Biochemist: The target is an ABM domain-containing protein from Rhodobacterales: MPIVAVGGLMPHPLRLGRFIALSQDSLKQASAHPGNLHAATHLFGVRAWSLTVWQDTAAMQDYARTGAHLQAMREISKVALASRFHRYPSDVVPSFAEARAVWLRAGRAD

The starting minibinder is: SLEELEREYLDREEARLDPEKRRLFRAVRRFRFAEGRREDFTDEELDVVRDALETAARSLAGPDPERQAAAVAEKRREFDALVRQ

The two are predicted to dock like this:
């Protein structure tokens, strides 16, 4: 069951260089991972967005717990003013607009 | 609507931040990454954003000082053009 991981982050404006370096290294790691089906970043609105899609939960977890992504998570409170990641199952690679909508709905309790 | 959800979520995020981070959060909300508008920013807030953008450009240019300087100069020109509008 493929898994979508979508992150929405507001970069710290004084740490933007480090934020970008961590983001690019994480993107390289994701794109190179054998379980990766899609990896992209987007700038939209007031946030930097990550969109990755994985063949299964195990592939996503392996990516998230190692290498450049692990380093990014260690520094996230220093390089972002706000951040949240959401994951959900999907049998297709979503558009960014679709993933953002899911992220927004998941972040809001009605 | 998604617009309402985004605004409500941003309001909640902002309210949870300490005063220094809240100020920066507000500045980023007003000076959107994709649009780069000056509208309601103070000169001090614009200086913070300009510094951040130049630092990022230097970092992304790699270790060569000449490439760093060129990247910073290009970013400075882009920022000044956006702010002038």
């Amino acid at each position: 069951m493929p898994i979508v991981a979508v992150g929405g982050l507001m970069p710290h404006p004084l740490r933007l260089g480090r934020f970008i370096a961590l983001s690019q290294d994480s993107l390289k790691q994701a794109s190179a991972h054998p379980g990766n089906l899609h990896a992209a970043t987007h700038l939209f609105g007031v946030r930097a967005w990550s969109l990755t899609v994985w063949q299964d939960t195990a592939a996503m977890q392996d990516y998230a717990r190692t290498g450049a992504h692990l380093q990014a998570m260690r520094e996230i409170s220093k390089v972002a003013l706000a951040s949240r990641f959401h994951r959900y199952p999907s049998d297709v690679v979503p558009s960014f607009a679709e993933a953002r909508a899911v992220w927004l709905r998941a972040g809001r309790a009605d | 609507s998604l617009e309402e959800l985004e605004r409500e979520y941003l309001d909640r995020e902002e309210a949870r931040l300490d005063p220094e981070k809240r100020r920066l959060f507000r500045a980023v909300r007003r000076f959107r990454f994709a649009e780069g508008r000056r509208e309601d920013f103070t000169d001090e807030e614009l200086d913070v954003v300009r510094d951040a953008l130049e630092t990022a450009a230097r970092s992304l240019a790699g270790p060569d000082p000449e490439r760093q300087a060129a990247a910073v100069a290009e970013k400075r020109r882009e920022f000044d053009a956006l702010v002038r509008q």

Where do they meet?

Structural biologist: Binder helix 1 lies against the target's R47, R84 and the stretch from R100 to R108. Helix 2 covers target M10, P13, V46 and L81, while helix 3 runs along target P13, L14, L16, G17 and I20. All structures and outcomes here are a model's predictions, not laboratory measurements.

Biochemist: Replacements are always in the binder, and the starting design is our first incumbent. What about R29G+A52L+A56V? R29 grazes target M10 and V46, A52 rests on target P13, and A56 on target L16.

Structural biologist: That candidate ranks far worse, with no reliable placement on the target. Larger side chains may crowd helix 3, and glycine may loosen helix 2.

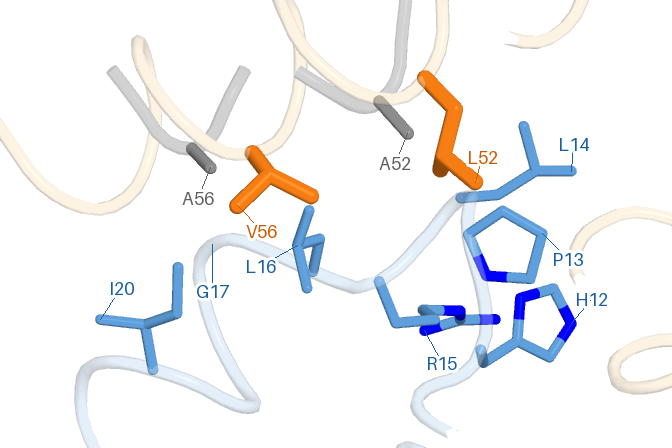
A52L and A56V overlaid on the incumbent's pose near target P13 and L16, with old side chains gray, new ones orange and target residues blue. Only one of the repeated predictions is pictured each time, with dashes for its possible hydrogen bonds; some don't hold up in repeat predictions, and the text doesn't count them.

Biochemist: And E6K+L10Y+E13D? E6 pairs with target R100 and touches L104, L10 meets target V46, and E13 pairs with target R47.

Structural biologist: Expect a large reduction in affinity. The binding mode becomes uncertain. Lysine puts positive charge beside an arginine, and the shorter aspartate may not reach its partner.

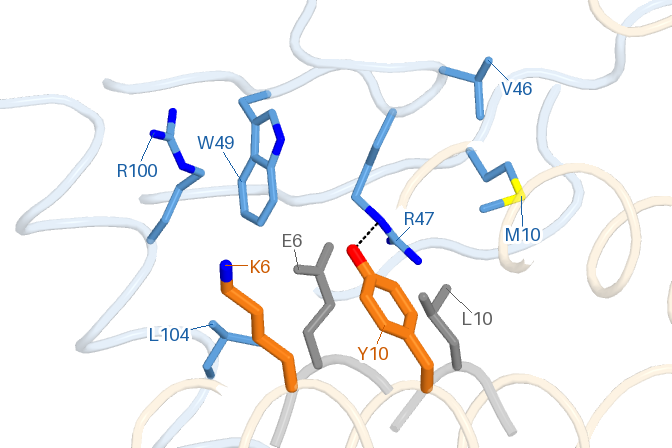
L10Y and E6K with target V46, R47 and R100.

Biochemist: K21 lies against target L81, and A56 against target L16. How does K21Q+A56S fare?

Structural biologist: Far worse than the incumbent, and the model cannot settle on a complex. Lysine's hydrocarbon stem may suit that leucine, but either replacement could be responsible.

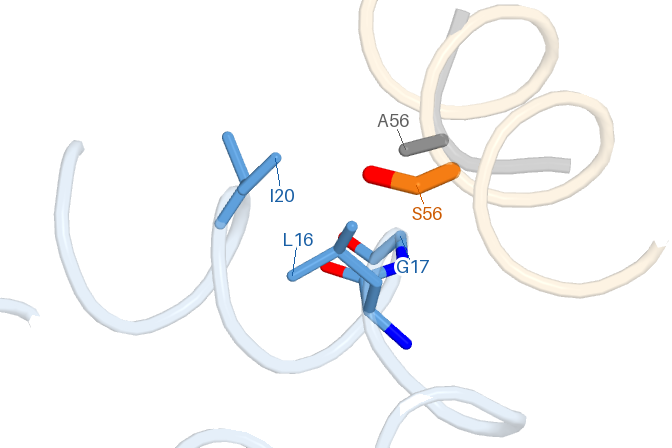
A56S overlaid on the incumbent's pose beside target L16, G17 and I20.

Biochemist: Take V48F+A56V. V48 sits against target P13 and L14, and A56 against target L16.

Structural biologist: It ranks worse and lacks a dependable pose. Both replacements add bulk where helix 3 may have little room.

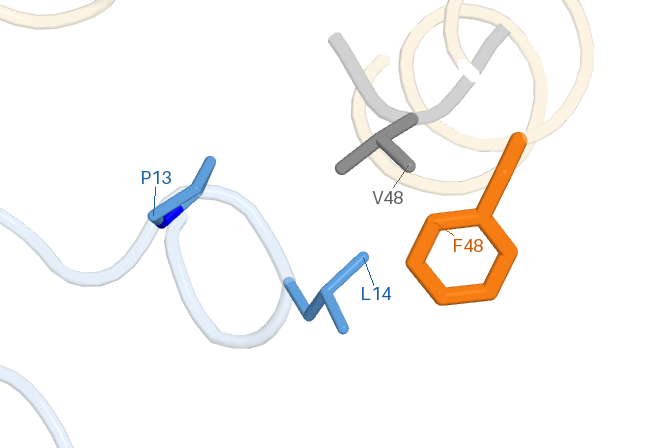
V48F overlaid on the incumbent's pose beside target P13 and L14.

Biochemist: What of E6F+Y9A? E6 has its salt bridge to target R100. Y9 lies against target R47, R84 and W103, hydrogen bonding to R84.

Structural biologist: Predicted affinity falls sharply, and no convincing arrangement emerges. Removing both an acid and a broad aromatic surface probably leaves helix 1 poorly anchored.

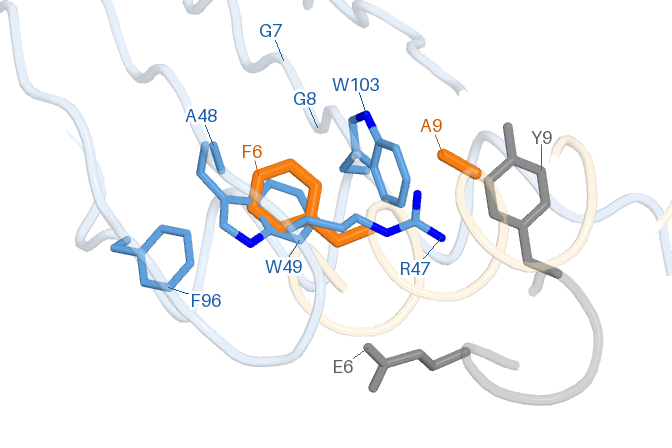
E6F and Y9A overlaid on the incumbent's pose near target R47, W49 and W103.

Biochemist: In R12F+F25Q, R12 only skims target G107 and R108, while F25 rests on target M10 and L81.

Structural biologist: This one ranks far worse, with its position unresolved. Glutamine is probably a poor substitute for a phenyl ring between greasy side chains, though R12F may contribute.

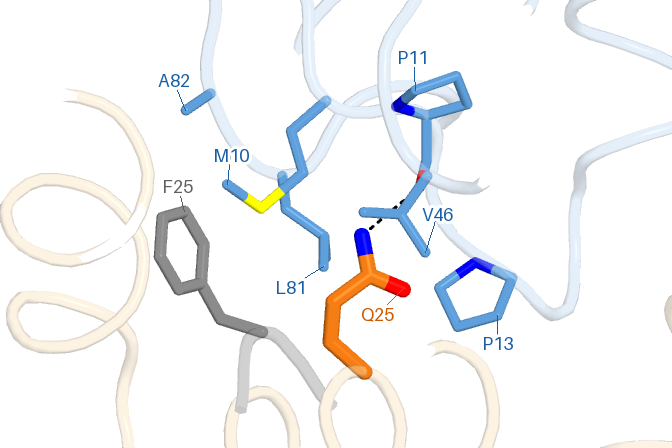
F25Q with target M10, P13 and L81.

Biochemist: How about R32Y+A56V+S59V? R32 brushes target G45 and V46, A56 meets target L16, and S59 target G17.

Structural biologist: It is expected to reduce affinity, and the docking is unclear. Branched valines may fit badly where helix 3 approaches the target so closely.

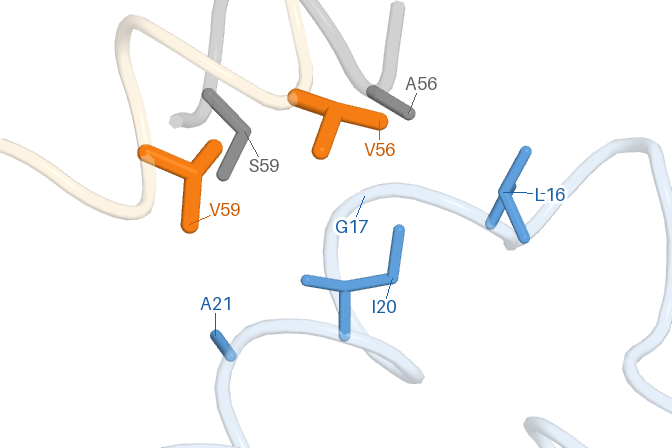
A56V and S59V with target L16, G17 and I20.

Biochemist: Y9W+T55L changes the tyrosine among target R47, R84 and W103, and a threonine just touching target G17.

Structural biologist: The candidate ranks worse, without a trustworthy pose. Tryptophan stays aromatic but is larger and lacks the hydroxyl, which might matter. The leucine's part is unknown.

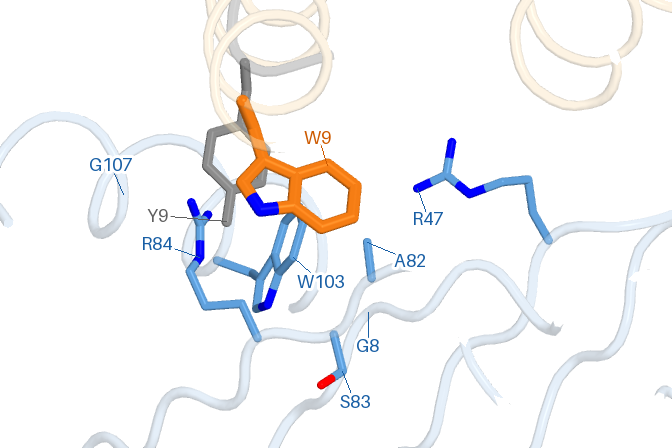
Y9W with target R47, R84 and W103.

Biochemist: What happens with L17A+K21T? L17, in a binder loop, grazes target L81, and K21 lies against that same leucine.

Structural biologist: A large loss of affinity is predicted. The model finds no clear placement, perhaps because both shorter side chains leave target L81 less covered.

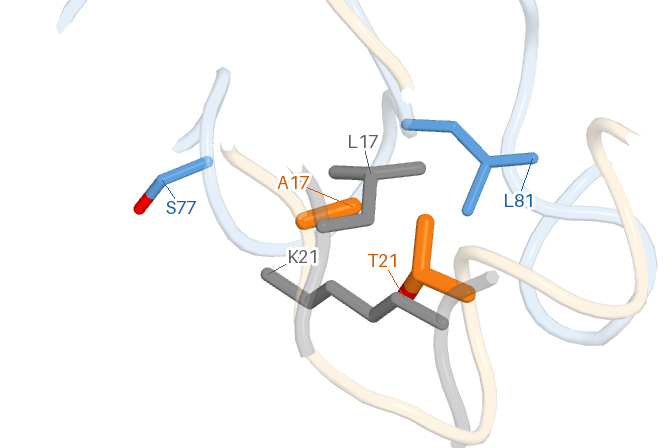
K21T and L17A with target S77 and L81.

Biochemist: Consider L5E+E13Q. L5 leans on target R105 and R108, and E13 forms the salt bridge with target R47.

Structural biologist: It ranks far worse, with no well-defined complex. An acid near arginines sounds attractive, but leucine may be covering their hydrocarbon stems. Glutamine also gives up the charge at position 13.

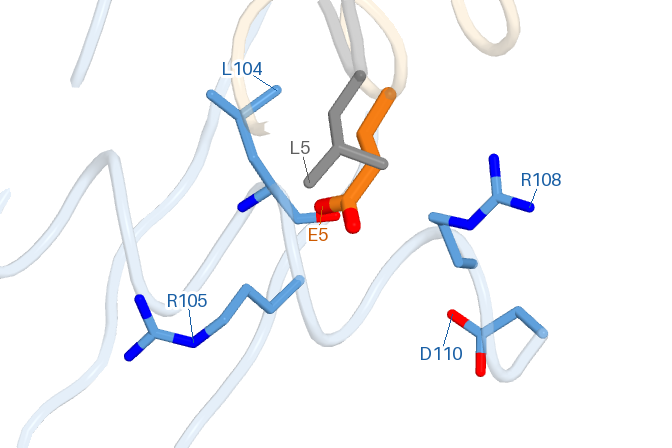
L5E with target L104, R105 and R108.

Biochemist: E13M+K21D also changes the partner of target R47, along with the lysine against target L81. What follows?

Structural biologist: Affinity is expected to drop steeply, and the pose is undetermined. Methionine cannot form a salt bridge, and a short acid seems ill suited to a leucine surface.

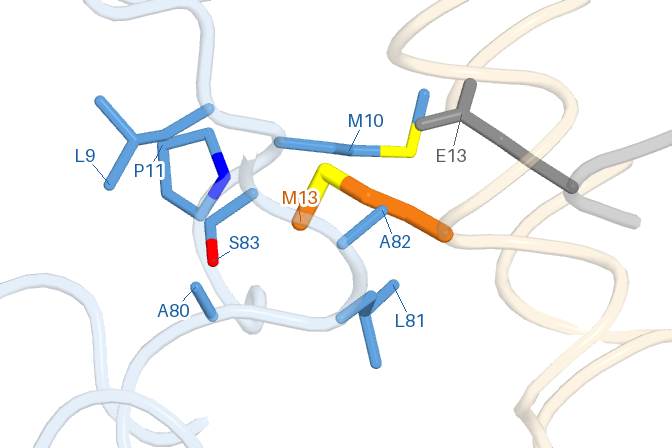
E13M overlaid on the incumbent's pose near target M10, L81 and A82.

Biochemist: And R32Q+A56S+S59A? R32 lightly touches target G45 and V46, A56 sits on target L16, and S59 on target G17.

Structural biologist: It ranks far better and becomes the incumbent. The binder repositions. Q32 hydrogen bonds to the backbone of target F44 and V46 and lies against G45 and V46. S56 meets target L43 and G45, bonding to the G45 backbone, while A59 grazes target I20.

Elsewhere, binder L5 gains target L104, E13 gains A82 and V28 gains V46. Binder Y9 loses its contact with target R47 and its hydrogen bond to R84, and binder L10 leaves target V46.

Neutral polar groups probably suit this exposed stretch of backbone. No single replacement earns the credit, however, and A56S also appears in a far worse candidate, alongside K21Q.

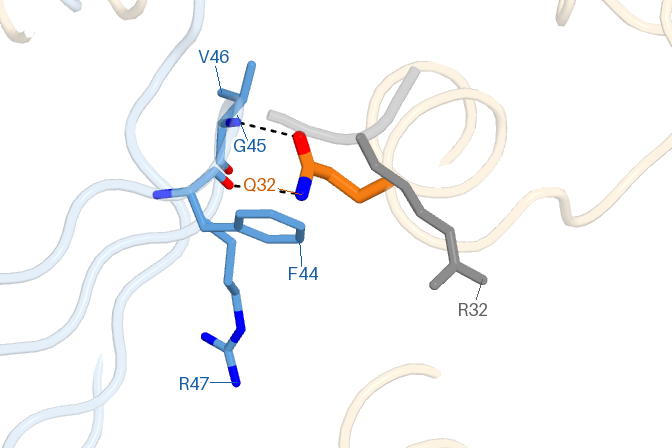
R32Q with target F44, G45, V46 and R47.

Biochemist: On that new incumbent, what does R16K+D51E do? Neither binder residue keeps a consistent contact with the target.

Structural biologist: It is expected to enhance affinity, so both replacements carry forward into the next incumbent. K16 and E51 make no persistent contact either, so the contacts don't explain the gain.

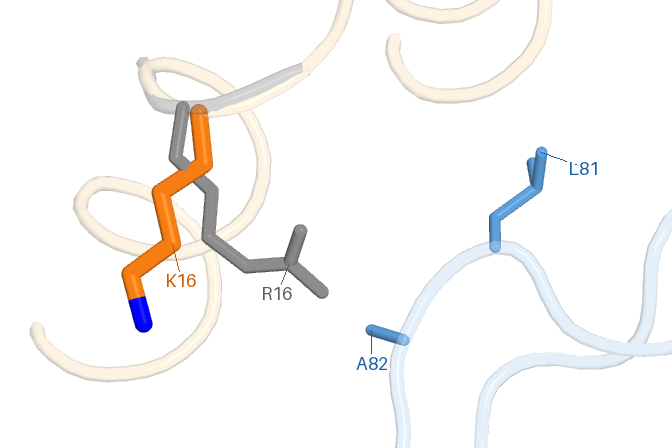
R16K with target L81 and A82.

Biochemist: Then E6M+Q32R+L60I. E6 now pairs with target R47 and R100. Q32 bonds to the backbone of target F44 and V46 and touches G45 and R47. L60 rests on target L43.

Structural biologist: That ranks far worse, and no credible pose remains. Losing the acid while restoring arginine at position 32 probably makes the binder less welcome near target R47.

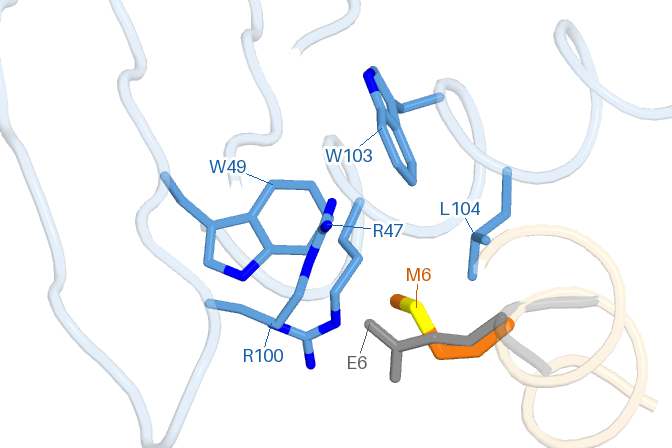
E6M with target R47, R100 and L104.

Biochemist: What about Y9L+R29K+S56V? Y9 contacts target R84 and W103, R29 has no regular partner, and S56 bonds to the backbone of target G45.

Structural biologist: Predicted affinity is much reduced. The binder moves, with L9 against target L104 and G107, V56 just brushing target L16, and K29 still unengaged. Q32 loses its bond to target F44 and its contact with R47. Binder R12 leaves the like-charged target R84, but that relief seems too small to offset the lost backbone bonds and aromatic contact.

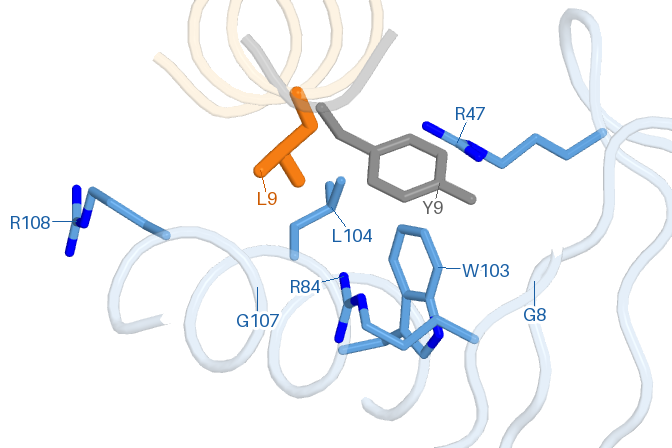
Y9L with target R84, W103, L104 and G107.

Biochemist: E6R+K21R replaces the acid between target R47 and R100, and the lysine on target L81. How does it compare?

Structural biologist: It ranks far below the incumbent, with an uncertain binding mode. Placing an arginine between target arginines likely turns attraction into repulsion, although K21R is not examined separately.

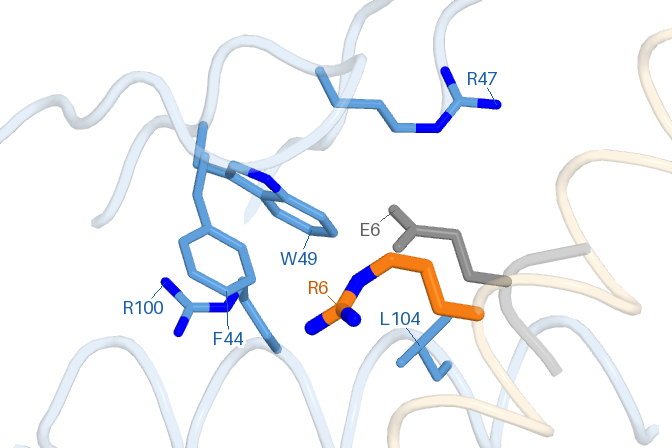
E6R with target R47, W49 and R100.

Biochemist: Take E6I+F33Y+A59M. E6 bridges to target R47 and R100, F33 lies on target M10 and R47, and A59 on target I20.

Structural biologist: A large reduction in affinity is expected, and the model cannot place the binder reliably. Isoleucine forfeits the charge pairing, and the added hydroxyl and longer methionine may cause crowding.

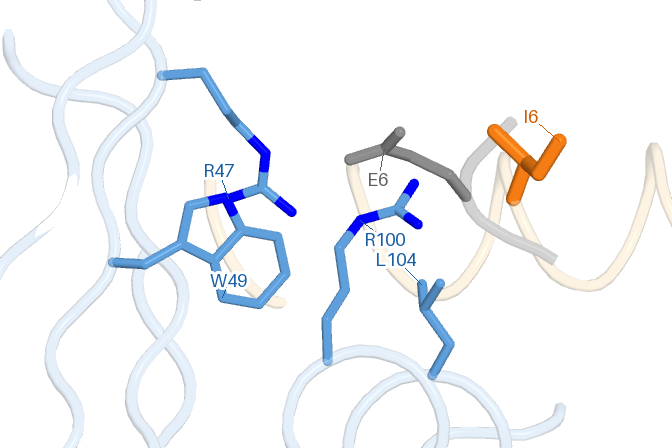
E6I overlaid on the incumbent's pose near target R47, R100 and L104.

Biochemist: And Y9E+F25Y+S56R? Y9 meets target R84 and W103, F25 covers target M10 and L81, and S56 bonds to the backbone of target G45.

Structural biologist: The ranking is far worse. E9 forms a salt bridge with target R84 and still touches W103, Y25 keeps the same partners, and R56 lies on target L16 instead of G45.

Binder E13 pairs with target R47, L24 gains target P13, and F33 gains V46. Binder L10 loses target M10, V28 loses V46, and R12 moves away from R84. The new salt bridges apparently cannot make up for losing the tyrosine ring and the serine's backbone bond.

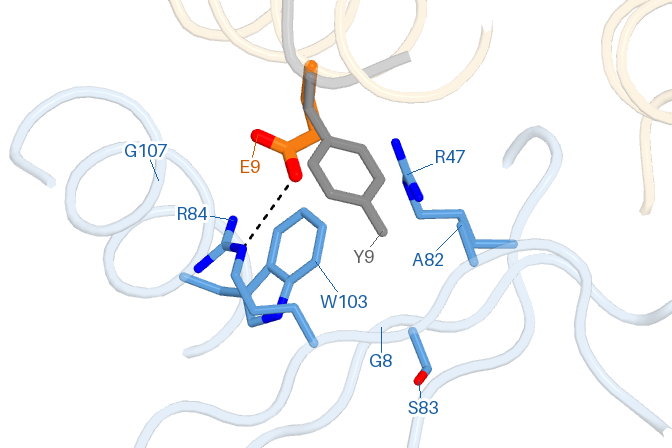
Y9E with target R47, R84 and W103.

Biochemist: Which design is best overall?

Structural biologist: The one carrying R32Q+A56S+S59A and R16K+D51E. It ranks far better than the start, and its predicted interface is confident. Its sequence is: SLEELEREYLDREEAKLDPEKRRLFRAVRRFQFAEGRREDFTDEELDVVREALETSARALAGPDPERQAAAVAEKRREFDALVRQ

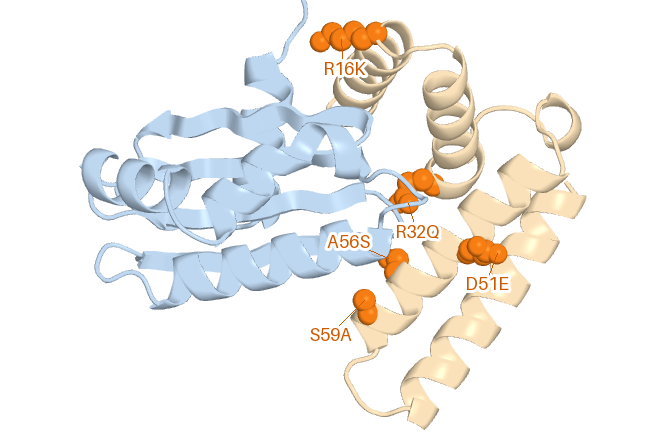
The whole final complex, with the target pale blue, the binder pale orange and side chains that differ from the start as orange spheres.

Biochemist: So what does this target want from a binder?

Structural biologist: The predictions favor neutral hydrogen bonding to the backbone of target F44, G45 and V46, supplied here by binder Q32 and S56. On helix 1, they favor an acid at position 6 between target R47 and R100, tyrosine at 9 against target R84 and W103, and leucines at 2 and 5 around target L104.

The nonpolar surface of target M10, P13 and L81 is covered by binder F25, V28, F33 and the stem of K21. Along helix 3, compact V48, A52 and A59 fit against target P13, L14 and I20, while L53 and L60 meet target V46 and L43.

The predictions discourage removing or reversing the charge at position 6, replacing Y9, putting polar groups at 25, and adding bulk to the close face of helix 3, especially at 56. Every candidate combines replacements, so these preferences for individual positions remain inferences.